# A nanobody against a helical face of a DUF7709 protein

The surface covered by the nanobody was largely helical. It spanned a helix near the C-terminus of the target, a DUF7709 domain-containing protein, together with neighbouring helices and short loops.

Target sequence: MTKVAGLDQLSVINQKVVGEGEVLPQVVLKDGSQVQTGTVATMLHNIELYNVGQRGQIEEELKIAIPTLVKVGLFDLFQVDEWINGTNAGRTFVGLHAKAYLQQKEQENN

Starting nanobody: QVQLVESGGGLVQPGGSLRLSCAASRSLSGISVVGWYRQAPGKERESVASHFRQIGDRYADSVKGRFTISRDNAKNTVYLQMNSLKPEDTAVYYCTTESLRDLESSWGQGTQVTVSS

Predicted starting complex, target first:
Amino acid sequence: MTKVAGLDQLSVINQKVVGEGEVLPQVVLKDGSQVQTGTVATMLHNIELYNVGQRGQIEEELKIAIPTLVKVGLFDLFQVDEWINGTNAGRTFVGLHAKAYLQQKEQENN
Amino acid sequence: QVQLVESGGGLVQPGGSLRLSCAASRSLSGISVVGWYRQAPGKERESVASHFRQIGDRYADSVKGRFTISRDNAKNTVYLQMNSLKPEDTAVYYCTTESLRDLESSWGQGTQVTVSS
């Protein structure tokens, strides 16, 4: 079983986008990876907060989500350079960290 | 963990310059992101400048054109050159390293920068 980094932190972080009493399960994907649901929705929420000037915790929450966002294939559909080269500051923040994450993983395989 | 030691902070008048240094206990060559954060009283910590390995440098809008991140590979040292300093730059400045694969980060203890008449 492959634990995706940030799993436990995301279980708390992602509660911000659902109502009280709602449960966001952790699921095991077909490749055996365990991921926290709600991570894309929470990223979208946090990008909005980033764009209106929030920093600190918002930056940390966005970075914590990167391994899971990569695992679920977000950046296979939307290439990281598309995020970096746009005009949305929060999207650029995510794209830069996602690109850095992918380059570190590539380096370890070489 | 990487041990980080900042130096170079102090009191400076508006319009002045400071150069912050961050000595690392080991090579920074494999580190995903190296950067500087700052925290002013009553505010959240915010990224000021970041060096993304093999991608480039990024700066907060409030410091673009005035601050420059750089490094000296021979000394395992990261610098932040701060020019045209303003009172709103007053903060504790932290050097950071981040490994995004395992979500590990290292932070220095911080160095105070005060911009005041």

All structures were predictions, and every statement about binding was computed from them rather than measured. Residues are numbered sequentially along each chain, without an antibody numbering scheme. Each variant was made from the best design so far, called the parent, and compared with it. Edits always refer to the binder.

## CDR1 and CDR3 along the C-terminal helix

The first variant carried S32→I in CDR1, and its predicted binding was greatly weakened. The serine had formed a hydrogen bond with target Q104, whereas the variant could not be placed on the target with confidence. Isoleucine has no hydroxyl, so the lost bond may have mattered in this parent.

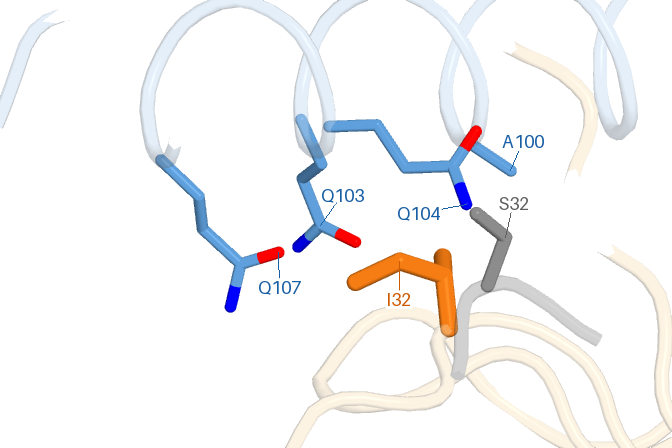
S32→I near target A100, Q103, Q104 and Q107, with the old side chain gray, the new one orange and target residues blue. Throughout, dashed lines are the polar contacts of just the one model drawn; the text follows the consensus of the predictions, so the two can differ.

Predicted binding after L100→P in CDR3 was far weaker. The leucine had packed against target H97, A100 and Y101, while its backbone hydrogen-bonded to Q104. No reliable complex emerged with proline, whose ring restricts the backbone and offers less reach, either of which could have unseated the loop.

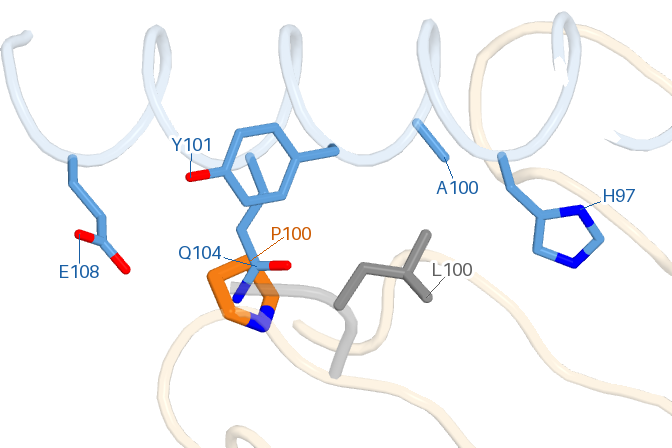
L100→P, laid onto the parent's pose, with target H97, A100, Y101, Q104 and E108.

Introduced into CDR1, G30→A left the expected affinity about the same. Both residues only grazed target Q107, so the added methyl group apparently found little to do. A framework contact between binder E46 and target R55 disappeared without evident cost, and the parent was retained.

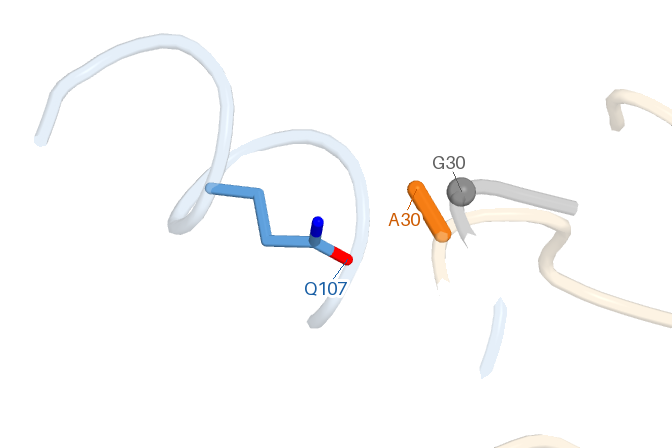
G30→A beside target Q107.

With L100→F, the complex was predicted to form less readily. Phenylalanine kept the packing on target H97, A100 and Y101 and the backbone bond to Q104. The binder's E46 again left target R55, but that had been harmless before. The contacts therefore did not explain the decline, although a rigid ring may have fitted less comfortably than an aliphatic chain.

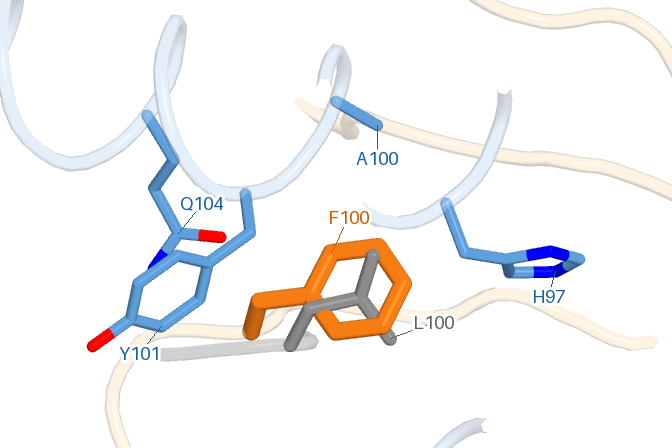
L100→F among target H97, A100, Y101 and Q104.

The next variant combined S32→E, Q54→Y, L100→R and R101→W, and modelled affinity worsened sharply. In the parent, binder S32 had bonded to target Q104, Q54 had brushed Q103, L100 had provided nonpolar packing, and R101 had formed a salt bridge with E108. The variant had no dependable pose. Placing a charge in the leucine's site was one plausible cause, but no single edit could be blamed.

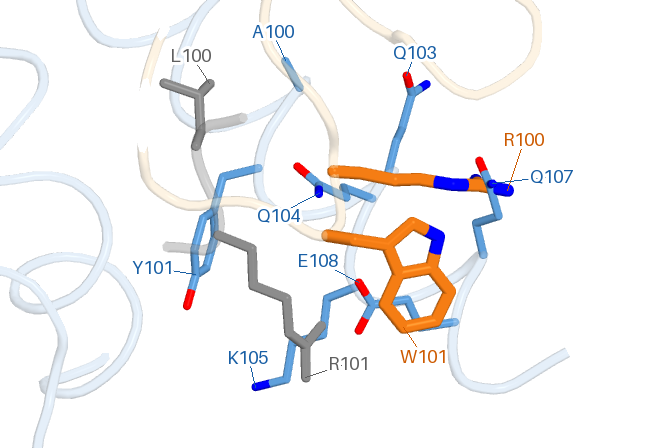
L100→R and R101→W, laid onto the parent's pose, with target residues including A100, Y101, Q104, K105 and E108.

## CDR2 and the CDR3 contacts around target K63

For R58→K in CDR2, predicted binding was essentially unchanged. Like arginine, lysine lay against target L96, and it added a hydrogen bond to Y50. Meanwhile, the backbone bond from binder L100 to target Q104 was lost. Exchanging one long cation for another brought no net benefit, and the edit was not kept.

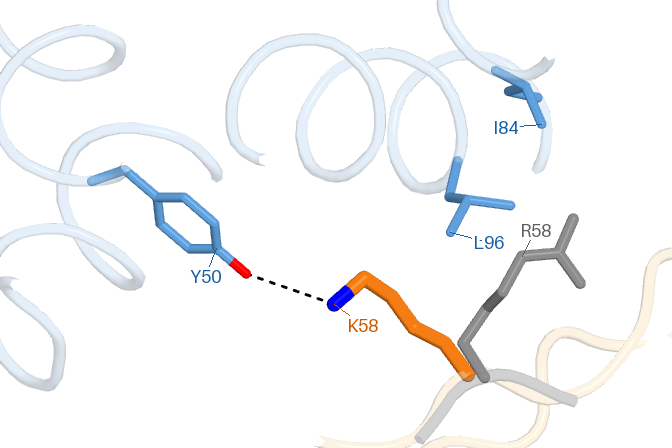
R58→K with target Y50, I84 and L96.

Binding after I55→L, also in CDR2, was computed to be much weaker. Isoleucine had rested on target K99, A100 and Q103, but its isomer yielded no confident placement. The two are similarly hydrophobic, which suggested that shape mattered here: isoleucine branches next to the backbone, and leucine one carbon farther out.

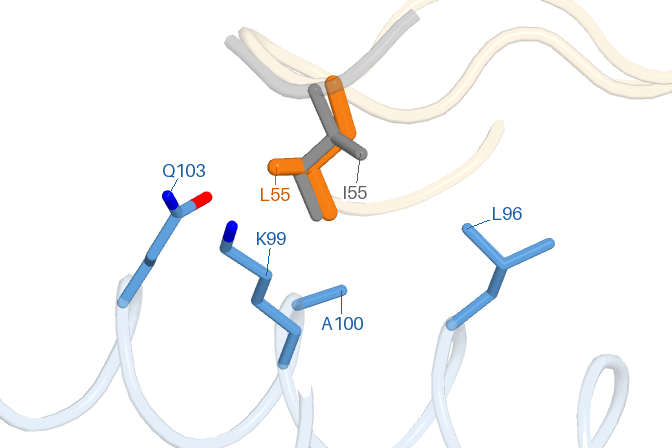
I55→L with target L96, K99, A100 and Q103.

Introduced together into CDR3, E98→L and L103→K severely compromised the predicted affinity. The glutamate had packed against target K63 and formed a salt bridge with it, and the leucine had contacted target A5, I64 and P67. The model could no longer settle on a complex. One edit removed a charge partner and the other brought charge to a nonpolar patch, so either could have been responsible.

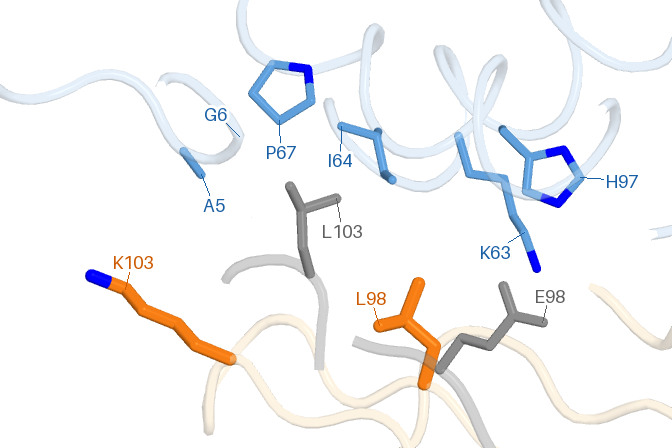
E98→L and L103→K, laid onto the parent's pose, with target residues including A5, K63, I64 and P67.

Upon R58→T, the complex was expected to form about as readily as before. The short threonine scarcely reached target L96, and binder R45 and E46 lost their respective contacts with target G56 and R55. Neither a positive charge nor close packing seemed essential at binder position 58. The parent stayed in place.

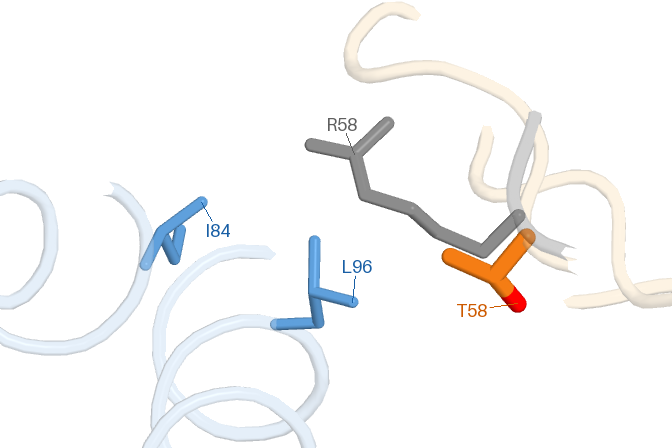
R58→T near target I84 and L96.

Another variant paired Q54→D with E98→M, and computed affinity fell steeply. Binder Q54 had made only glancing contact with target Q103, whereas E98 had paired with K63, an ionic interaction that methionine cannot supply. No trustworthy pose remained. Both variants lacking E98 had thus fared badly, which implicated the salt bridge, though neither isolated it.

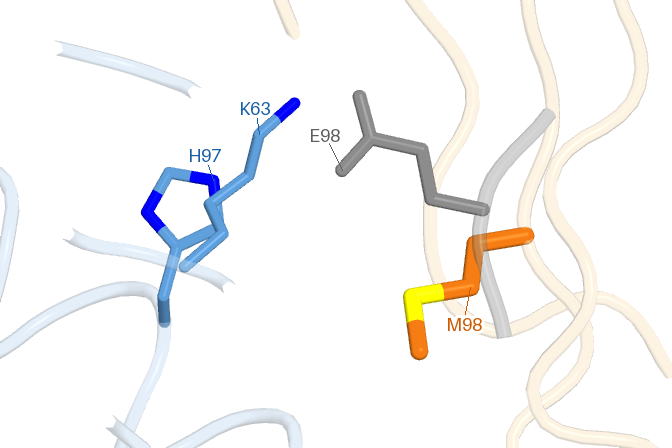
E98→M, laid onto the parent's pose, with target K63 and H97.

With I55→H, predicted binding was greatly weakened. Isoleucine's packing on target K99, A100 and Q103 gave way to an uncertain placement. Histidine is flat and polar, and taken with the leucine result, this suggested a preference for a compact, β-branched hydrocarbon.

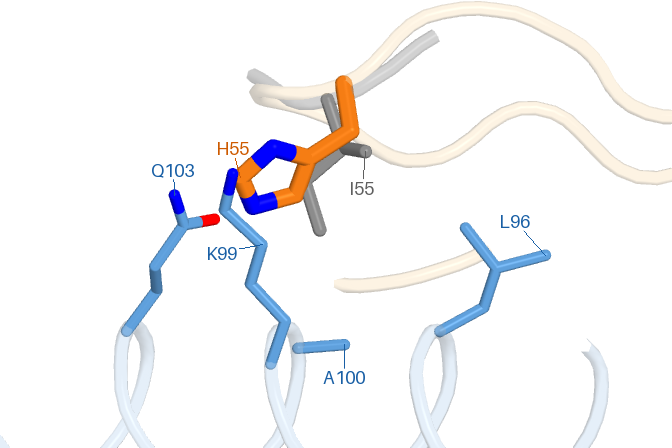
I55→H, laid onto the parent's pose, with target L96, K99, A100 and Q103.

Modelled binding after F52→L in CDR2 was far weaker. The phenyl ring had covered target L96 and H97, and without it no convincing complex was obtained. Leucine preserved the nonpolar character but probably could not replace the ring's broad, flat surface.

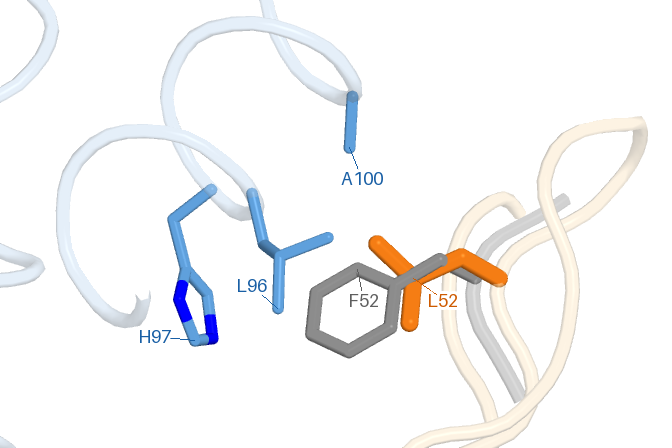
F52→L, laid onto the parent's pose, with target L96, H97 and A100.

Introduced into the binder, R58→N improved the predicted affinity. Asparagine packed on target L96 as arginine had, while the backbone bond from binder L100 to target Q104 disappeared. These contacts did not account for the gain, and loss of charge alone was an insufficient explanation because threonine had not helped. This variant became the parent.

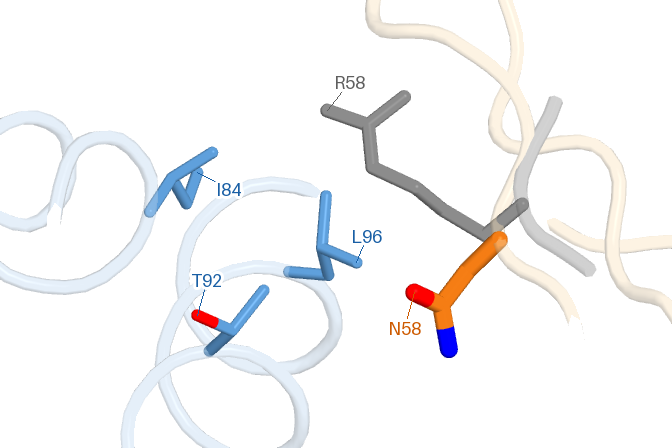
R58→N with target I84, T92 and L96.

## The loops around target Y101, Q104 and Q107

Upon S99→N in CDR3, the modelled complex formed more readily. Both serine and asparagine hydrogen-bonded to target Q104. The longer amide, which can both donate and accept hydrogen bonds, may have met the glutamine with better geometry, although no new partner appeared. The edit was carried forward.

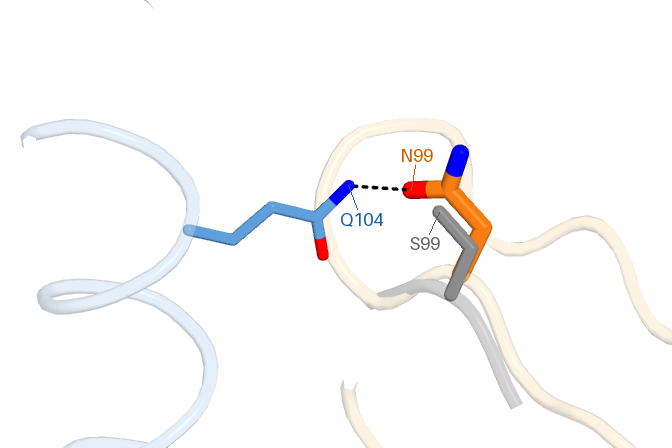
S99→N beside target Q104.

The following variant joined L100→I with D102→R, and expected affinity improved. Leucine had contacted target H97, A100 and Y101, whereas isoleucine contacted K63, I66, H97 and Y101, reaching across to the neighbouring helix. Neither residue at binder position 102 made a steady contact.

Elsewhere, binder N99 lost its hydrogen bond to target Q104, and binder R101 lost one to Y101 but also escaped the like charge of K105. The wider packing was a plausible source of the gain, though the two edits were not separated. Both entered the parent.

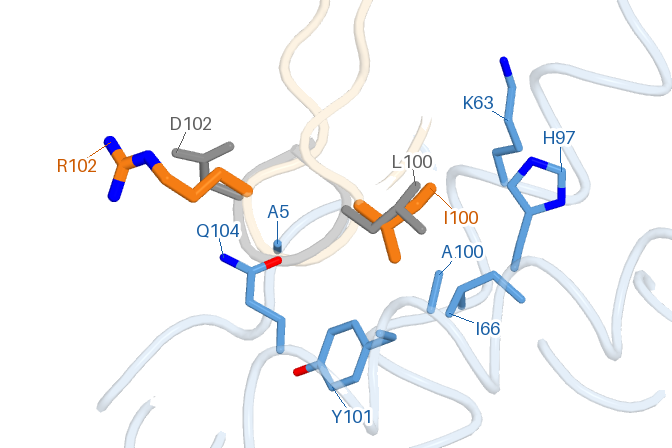
L100→I and D102→R with target residues including K63, I66, H97, A100 and Y101.

For the combination V33→I, Q54→A, D57→T and R101→A, predicted binding was about unchanged. In CDR1, isoleucine packed on target A100, which valine had only skimmed. In CDR2, A54 gave up the hydrogen bond that Q54 had by then made with target Q107 and merely brushed Q103, while position 57 still had no steady contact.

In CDR3, A101 kept the arginine's packing on target Y101 and Q104 but lost its contact with K105 and its bond to the Y101 backbone. Binder N99 regained its bond to target Q104. Gains and losses may have cancelled, and the parent was retained.

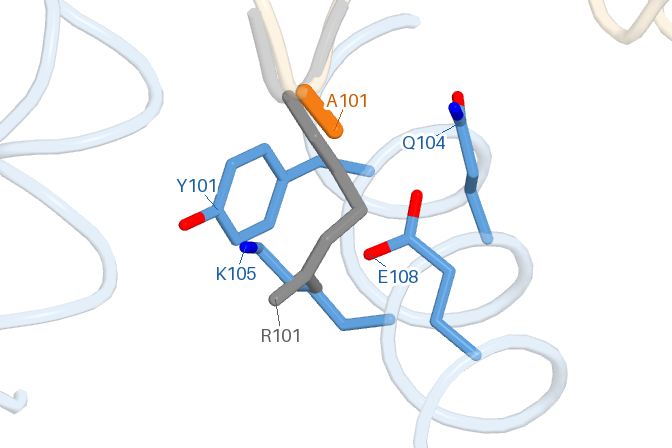
R101→A with target Y101, Q104, K105 and E108.

Predicted binding after G30→R, S32→I, V33→I and R101→A was stronger. Glycine had made no steady contact, but R30 packed on target Q107 and formed hydrogen bonds with it involving the backbone of each residue. Binder I32 lay across target A100, Q103 and Q104, and I33 packed on A100. Binder A101 lost the bond to the target Y101 backbone but still contacted Y101, Q104 and K105. Binder F52 and N99 gained packing on target A100 and Q104 respectively, while E46 left target R55.

S32→I had been very damaging in the starting design. In this parent, however, the serine hardly touched target Q104, so there was no hydrogen bond to lose, which may explain the difference. The preceding variant had shared V33→I and R101→A without a gain, pointing tentatively to positions 30 and 32, though its other edits clouded the comparison. All four edits were kept.

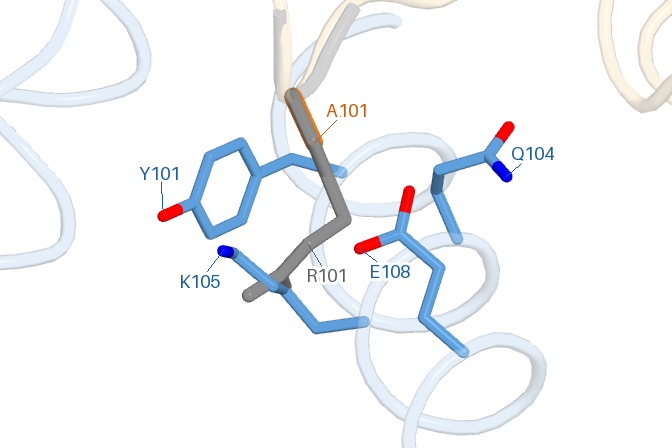
R101→A with target Y101, Q104, K105 and E108.

## The assembled interface

This last variant was the best overall, with a confidently modelled interface and far better predicted binding than the start. It carried G30→R, S32→I, V33→I, R58→N, S99→N, L100→I, R101→A and D102→R. In its model, binder R102 formed the salt bridge with target E108 originally made by R101.

Final nanobody: QVQLVESGGGLVQPGGSLRLSCAASRSLSRIIIVGWYRQAPGKERESVASHFRQIGDNYADSVKGRFTISRDNAKNTVYLQMNSLKPEDTAVYYCTTENIARLESSWGQGTQVTVSS

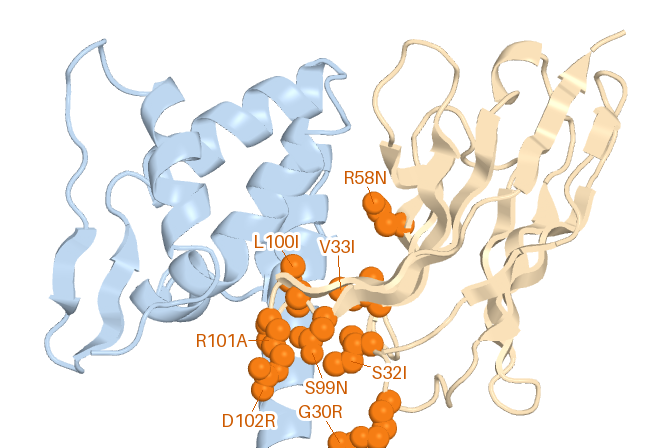
The final complex, with the target pale blue, the binder pale orange and side chains that differ from the start as orange spheres.

## What the target wants from a binder

The predictions favored closely fitted nonpolar side chains along target L96 to Y101: an aromatic ring at binder position 52, isoleucine at 55, and an aliphatic residue at 100, where isoleucine also reached target I66. With less direct evidence, they favored a glutamate at binder 98 opposite target K63 and a leucine at binder 103 against target A5, I64 and P67.

Around this core, asparagine was preferred at binder positions 58 and 99. Arginine at 30 and 102, isoleucine at 32 and 33, and alanine at 101 were supported only in combination.

The predictions argued against proline or phenylalanine at binder position 100, against even conservative replacement of F52 or I55, and tentatively against removing the charge at 98 or adding one at 100 or 103. They also cautioned against replacing binder S32 while it still held a hydrogen bond to target Q104.